Q: The target is an ABM domain-containing protein from Actinomycetes: MSTERHIAIAQYRVKAGGEEKFKDVLRQHSATLRALGLITERPVEVFLGTERKLEGPFFVEIFEWAGGEEAVGLAHTHPQVTALWETIGELCEPRGGKPMFEFVGVAPLSLS

The starting nanobody, numbered sequentially, is: EVQLVESGGGLVQAGGSLRLSCVASGIDFSNTIMAWYRQPPGNERDWVATIGRRSIKYADSVKGRFTVSRDNAKNTLYLQMNSLEPEDTATYYCWDQARNIWGQGTLVTVSS

The two are predicted to dock like this:
Amino acid sequence: MSTERHIAIAQYRVKAGGEEKFKDVLRQHSATLRALGLITERPVEVFLGTERKLEGPFFVEIFEWAGGEEAVGLAHTHPQVTALWETIGELCEPRGGKPMFEFVGVAPLSLS
Amino acid sequence: EVQLVESGGGLVQAGGSLRLSCVASGIDFSNTIMAWYRQPPGNERDWVATIGRRSIKYADSVKGRFTVSRDNAKNTLYLQMNSLEPEDTATYYCWDQARNIWGQGTLVTVSS
């Protein structure tokens, strides 16, 4: 029986000049999700990145939802989380037809 | 199953109005970030408007002509489009930030 994993690769298209404030908000984001029991003990990873043919600061955050779809549902209705996502959105911008930020769901894949 | 379904598109003369709807099933999007995007024929997808918990933002090209709103009791996002121009011809999509899901789109054609 396979174990369902619900890892999010969050992609943030941050407005130029807002990087330091965005990092502060992102620390609050991961701390809040953890305090609410919405993410697993998997370490939250944060990266600076680039997107081909798109200019501007691009950040990636990787975390694992505790309980998959149930955790996503709880997060998206929780006032503390939705307030953080709104603040994040104010620091981000749509870019190249892509959303200001988005959570891409992935699961581990074995290639043995 | 979580789905977004757009409706209300059609053929309209320049200067006319249309109201698009996006009905969610399988989720509650009260207080979530939702957006409208459009893809003109032969072009890349463009951002139109975003509605969040405390703010609403519009692309410059539609500001003053389009109004985004939602009815949480009906799980429905709306886009009221007034003073339509041929350049508004596109397939219109709604997007839900929390789950990173898109609707199938509804076609709007504005004739001169």

A: All structures and binding outcomes here are computed predictions, not measurements.

Q: What happens when the nanobody takes I27W and R99H?

A: Computed binding stays about level, so the starting design remains the baseline. In CDR1, Trp27 rests against target His76, which isoleucine only grazes. In CDR3, His99 gives up arginine's salt bridge to target Glu69, so gain and loss may cancel.

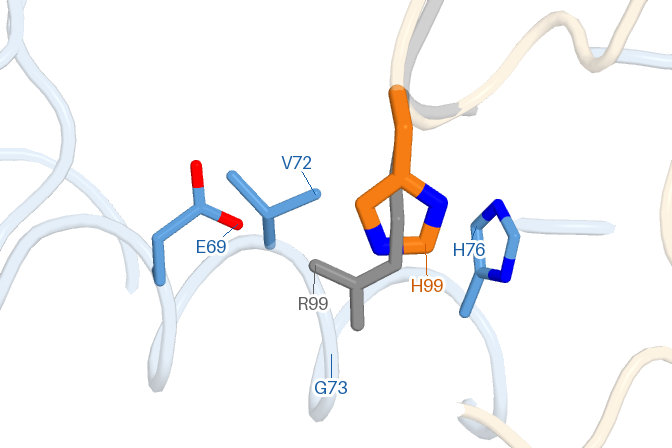
R99H near target Glu69, Val72 and His76, with the old side chain gray, the new one orange and target residues blue. Throughout, dashed lines are the polar contacts of just the one model drawn; the description keeps to bonds found in a majority of the models.

Q: What about T32F with G52Q?

A: This mutant ranks far lower. Phe32 meets target His76 as threonine does, and Gln52 in CDR2 presses against target Glu86. Hydrogen bonds to target His76 and Thr87 disappear elsewhere, suggesting that the added bulk displaces neighbors.

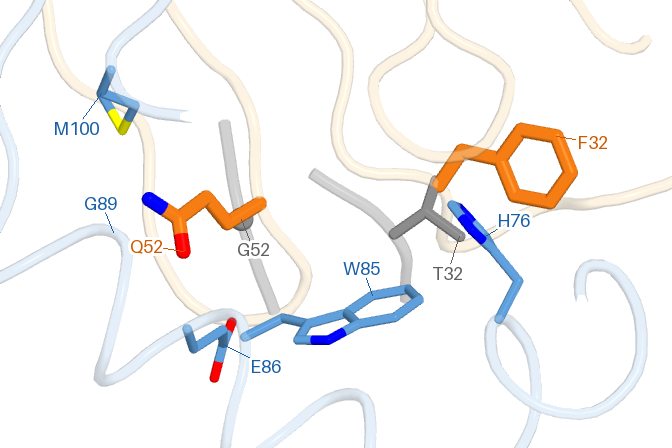
G52Q and T32F with target His76, Trp85 and Glu86.

Q: And R54W with Q97W?

A: It is expected to be a much weaker binder, with no reliable pose. Tryptophan cannot reproduce the salt bridge from binder Arg54 to target Glu90, and may be oversized where binder Gln97 meets target Trp85 and Phe101.

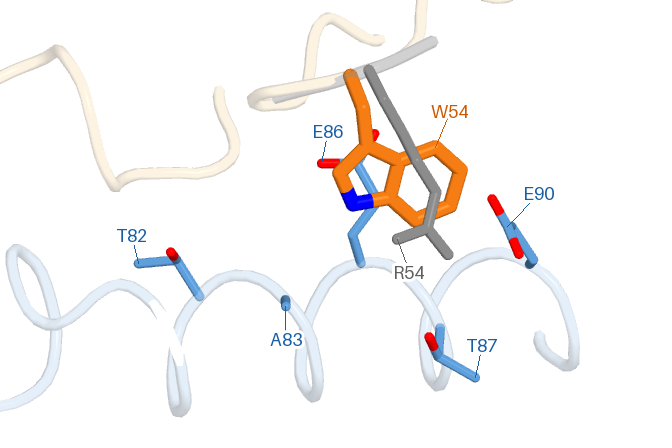
R54W overlaid on the baseline pose, near target Glu86, Thr87 and Glu90.

Q: How do I33Y and R54H fare?

A: Computed binding falls sharply, and the placement becomes uncertain. Binder Ile33 lies against target Trp85, Met100 and Phe101, a nonpolar patch where tyrosine may fit poorly. His54 also lacks arginine's reach and dependable charge.

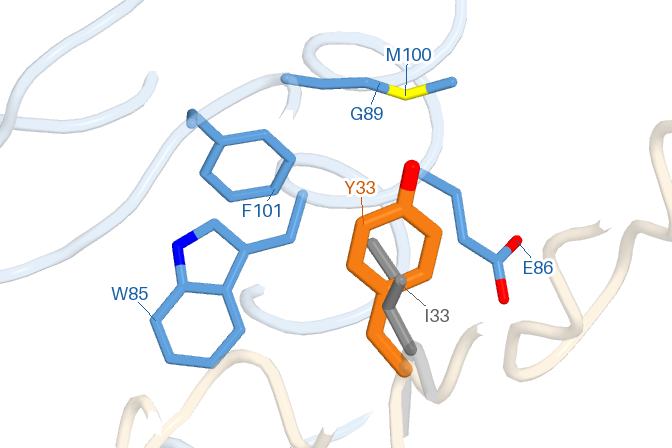
I33Y with target Trp85, Met100 and Phe101.

Q: What do S55V and N100G do?

A: The pair ranks far lower. Val55 trades serine's hydrogen bonds with target Glu86 for contact with target Glu90. Gly100 loses asparagine's hydrogen bonds to target Glu102 and the Phe103 backbone, plausibly loosening CDR3 from that strand.

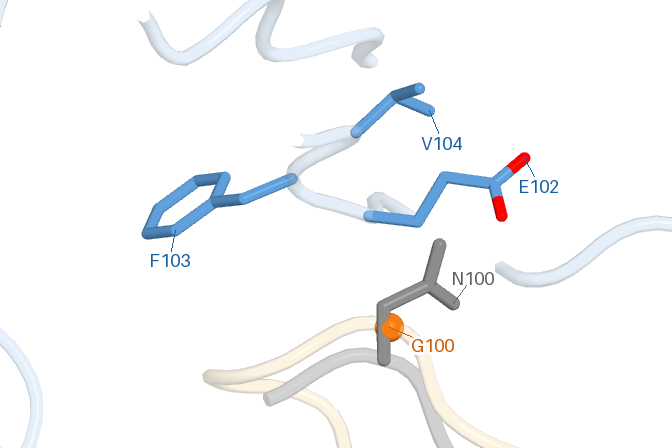
N100G beside target Glu102, Phe103 and Val104.

Q: Suppose we make I27L and I33F.

A: A much weaker binder is expected, without a dependable pose. Binder position 27 hardly reaches the target, so suspicion falls on Phe33, whose ring may crowd target Trp85 and Phe101.

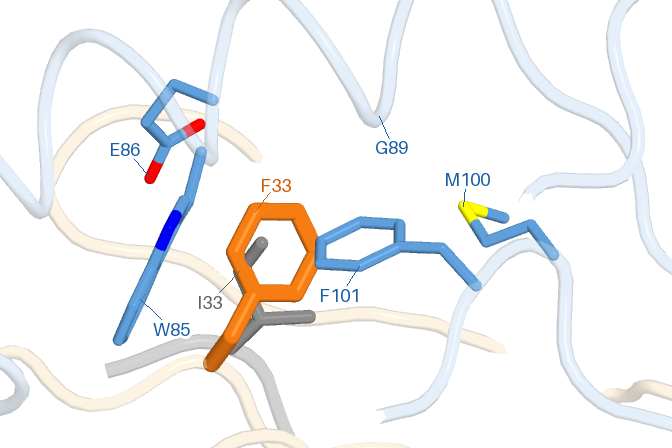
I33F with target Trp85, Met100 and Phe101.

Q: What about R54T and A98N?

A: Computed binding goes far down, leaving no trustworthy pose. Thr54 cannot form a salt bridge with target Glu90, while Asn98 puts a polar amide where alanine nestles against target His76 and Trp85. Either could be costly.

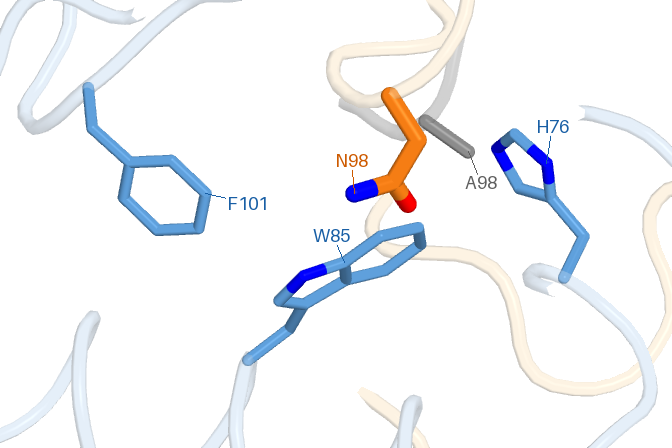
A98N near target His76, Trp85 and Phe101.

Q: And Q97E with A98M?

A: This mutant ranks higher and becomes the baseline. Glu97 hydrogen-bonds to the backbone of target Met100 and retains contact with Phe101 beside it. Met98 lies against target Thr82 and Trp85, while its backbone bonds to target His76. Together these seem to outweigh the contacts CDR1 loses with that histidine.

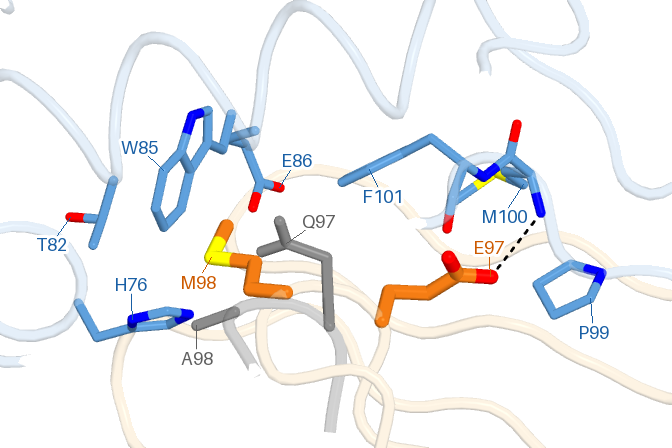
A98M and Q97E among target His76, Thr82, Trp85, Met100 and Phe101.

Q: What follows from E97F and N100I?

A: It ranks far lower, with no convincing placement. Binder Glu97 and Asn100 hydrogen-bond to the target backbone at Met100 and Phe103, respectively, and neither new side chain can do that.

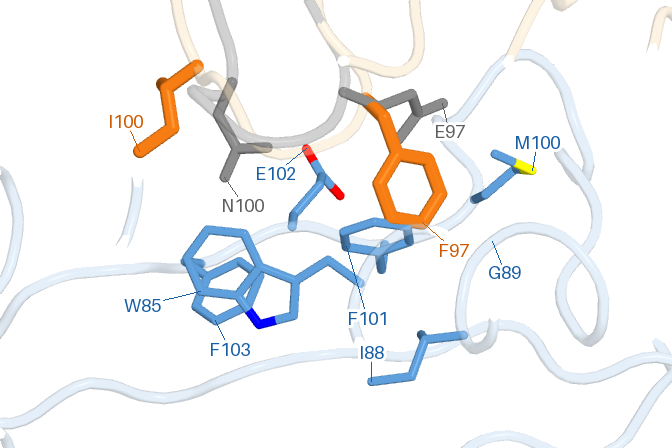
E97F and N100I overlaid on the baseline pose, near target Met100, Phe101 and Phe103.

Q: How about T50N and R99H?

A: Computed binding is essentially unchanged, and the baseline stays. Asn50 in CDR2 moves against target Met100, and His99 meets target His76 as arginine does. Losses elsewhere, including the salt bridge from binder Arg53 to target Glu86, may offset the added contact.

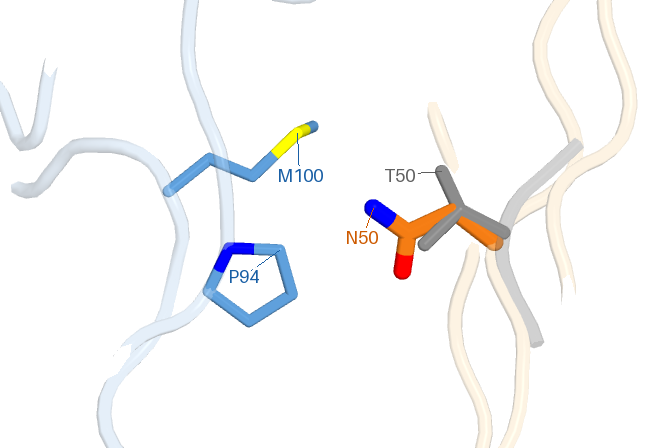
T50N beside target Pro94 and Met100.

Q: What do N31S and R99Y bring?

A: The mutant is expected to be a weaker binder. Ser31 gains contact with target His76, but Tyr99 leaves that residue and only brushes target Glu69. Binder Arg53 also loses its hydrogen bond to target Thr82, though new bonds elsewhere make the cause unclear.

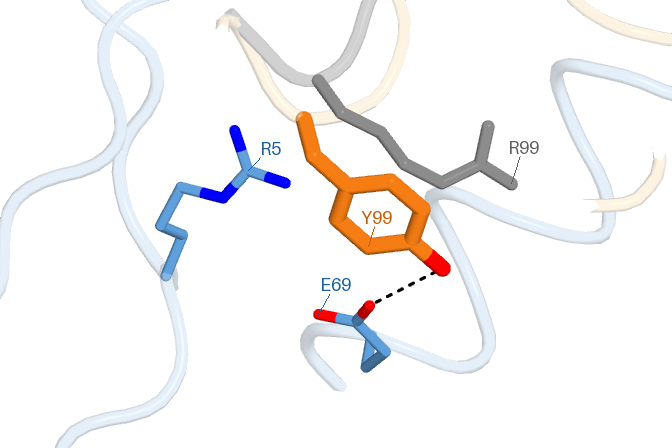
R99Y near target Arg5 and Glu69, with the old binder overlaid on the new pose.

Q: And I33G with E97D?

A: Computed binding drops steeply, and no pose is reliable. Glycine removes the side chain touching target Glu86 and Met100. Aspartate keeps glutamate's charge but may be too short to reach the target backbone.

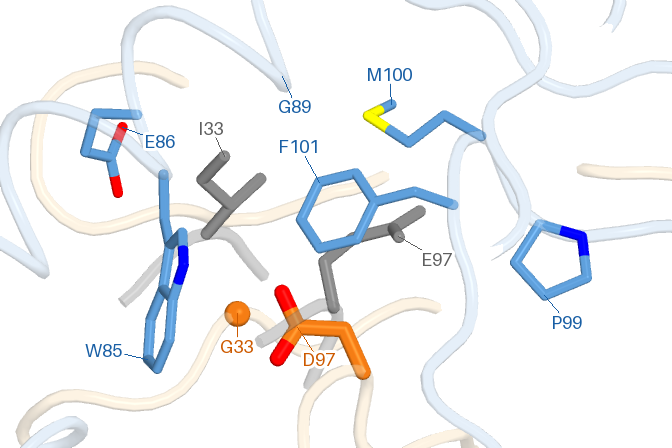
E97D and I33G near target Glu86, Met100 and Phe101.

Q: What about R54L and E97P?

A: This pair ranks far lower, its placement unresolved. Leucine cannot make arginine's polar links to target Thr87 and Glu90. Proline removes glutamate's hydrogen-bonding group and may distort CDR3.

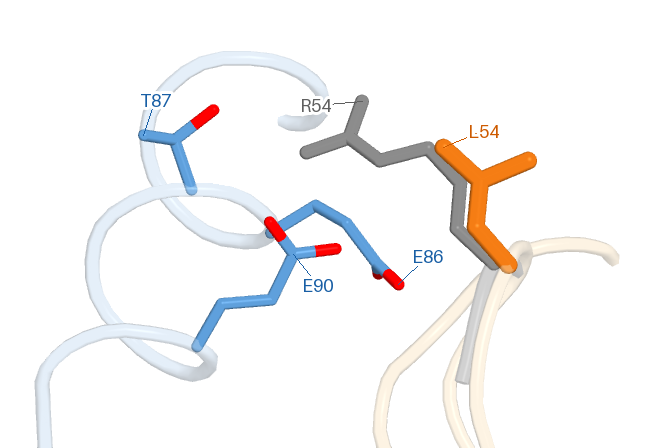
R54L overlaid on the baseline pose, near target Glu86, Thr87 and Glu90.

Q: How do R53M and R54Y fare?

A: A far weaker binder is expected, with no credible pose. Both arginines form salt bridges to a target helix, Arg53 with Glu86 and Arg54 with Glu90. Neutral replacements presumably suit this acidic face poorly.

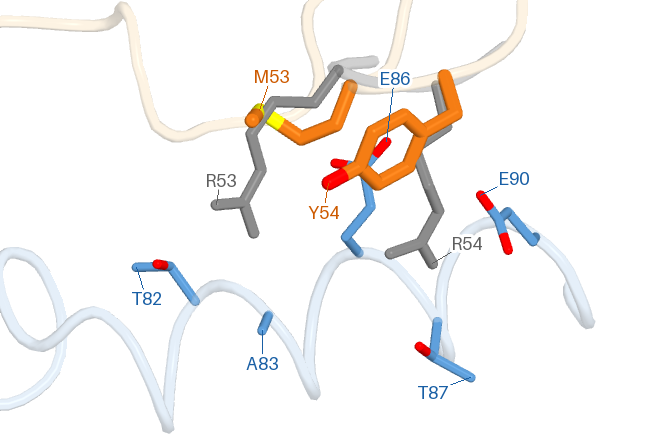
R54Y and R53M overlaid on the baseline pose, near target Thr82, Glu86 and Glu90.

Q: What if R54Y comes with E97R instead?

A: Computed binding again goes far down, with the pose in doubt. Tyr54 forfeits the bridge to target Glu90, and Arg97 replaces a hydrogen-bond acceptor with a longer, positive donor beside target Met100. Moving the positive charge there apparently offers no rescue.

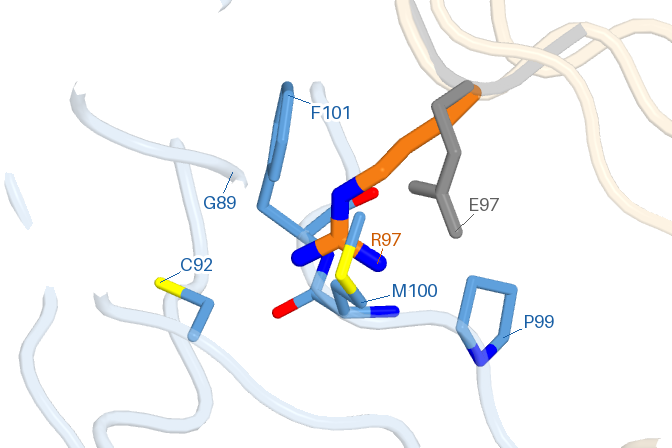
E97R overlaid on the baseline pose, near target Pro99, Met100 and Phe101.

Q: And G52V with R99F?

A: Computed binding goes up, making this the baseline. Val52 settles against target Trp85 and Glu86, where glycine offers almost nothing, while Phe99 makes no consistent contact. The pose shifts, bringing framework Trp47 against target Lys98 and Pro99. Compact valine may fit better than the earlier glutamine, but neither mutation is isolated.

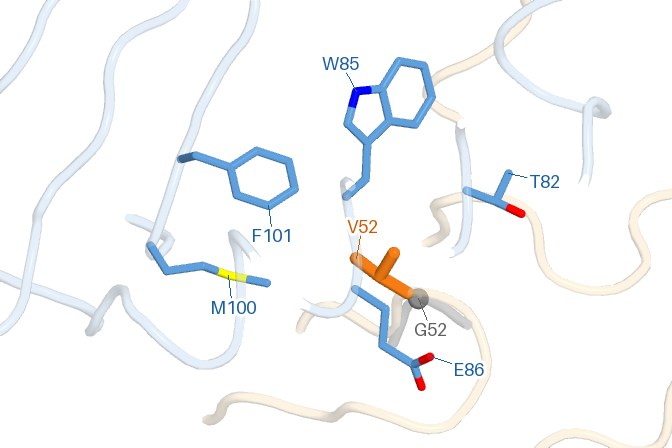
G52V near target Trp85, Glu86 and Phe101, with the old binder overlaid on the new pose.

Q: What happens with S55D and K57R?

A: It ranks far lower and lacks a dependable pose. Binder Ser55 now hydrogen-bonds to target Glu90, so aspartate would put like charges together. Binder Lys57 forms a salt bridge with the same glutamate. Arginine keeps that charge but is bulkier, and would still be near positive target Lys15.

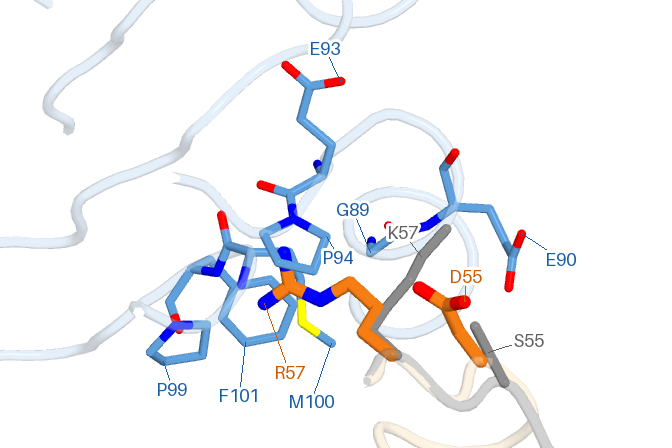
K57R and S55D overlaid on the baseline pose, near target Glu90, Pro94 and Met100.

Q: What about I56L and E97L?

A: This mutant is expected to be a much weaker binder. Position 56 in CDR2 hardly engages the target either way, and Leu97 touches target Glu102 as well as the Phe103 that glutamate meets. These contacts do not explain the drop.

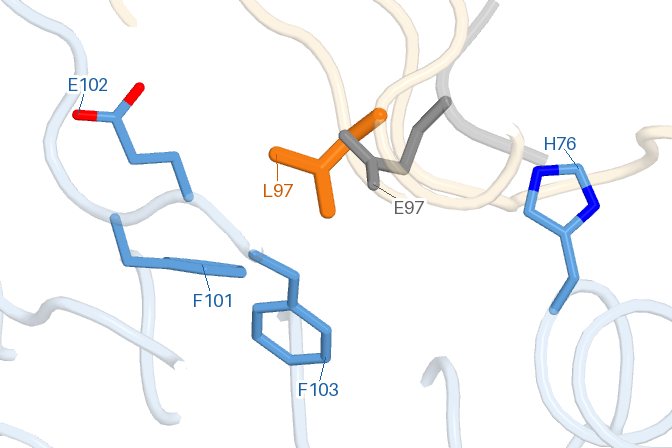
E97L near target Phe101, Glu102 and Phe103.

Q: And T32A with S55V?

A: It ranks higher and becomes the baseline. Ala32 largely withdraws from target His76, while Val55 trades serine's hydrogen bonds for a fit along target Glu86, Gly89 and Glu90. Binder Met98 gains contact with target Trp65, although binder Lys57 loses its salt bridge. S55V also appears in a much lower-ranked mutant, so the earlier N100G partner or the different pose probably matters.

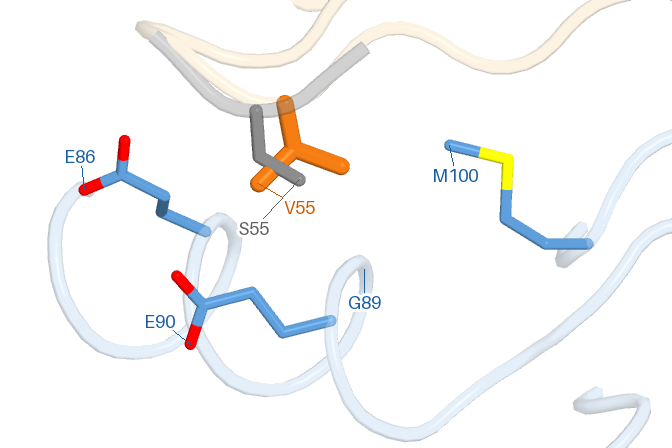
S55V along target Glu86, Gly89 and Glu90.

Q: Which design is best overall?

A: This last baseline, carrying T32A, G52V, S55V, Q97E, A98M and R99F, ranks far higher than the start and has a confidently predicted interface. Its sequence is: EVQLVESGGGLVQAGGSLRLSCVASGIDFSNAIMAWYRQPPGNERDWVATIVRRVIKYADSVKGRFTVSRDNAKNTLYLQMNSLEPEDTATYYCWDEMFNIWGQGTLVTVSS

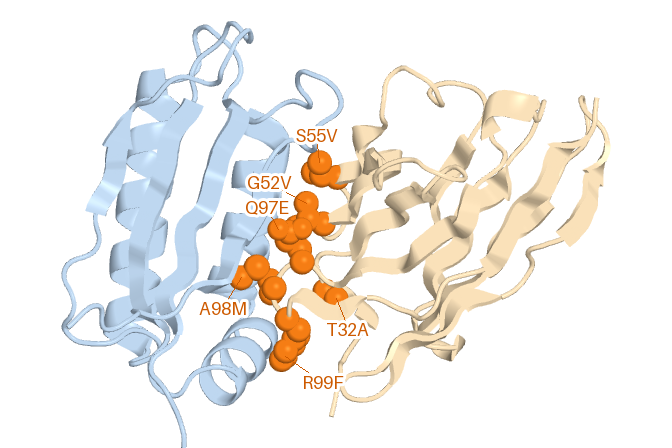
The final complex, with the target pale blue, the binder pale orange and the changed side chains as orange spheres.

Q: What does this target want from a binder?

A: The predictions favor nonpolar side chains around target Trp85. Binder Ile33 and Val52 cover it and target Phe101, while flexible Met98 reaches it and target Trp65, His76 and Phe103. Nearby, binder Phe99 ends up against target Val72 and His76, though that position also accepts histidine. Framework Trp47 covers the target loop at Pro94 and Pro99.

Along the target's acidic helix, they favor arginines at binder positions 53 and 54, both finally paired with target Glu86, and a small uncharged residue at 55. Along the target strand, they favor binder Glu97 and Asn100, which hydrogen-bond to the backbone at target Phe103 and, for Asn100, Gly105.

They disfavor replacing Arg54, Glu97 or Asn100, putting an aromatic ring or glycine at 33, and adding negative charge at 55. Because the mutations come in pairs, each single-position preference remains an inference.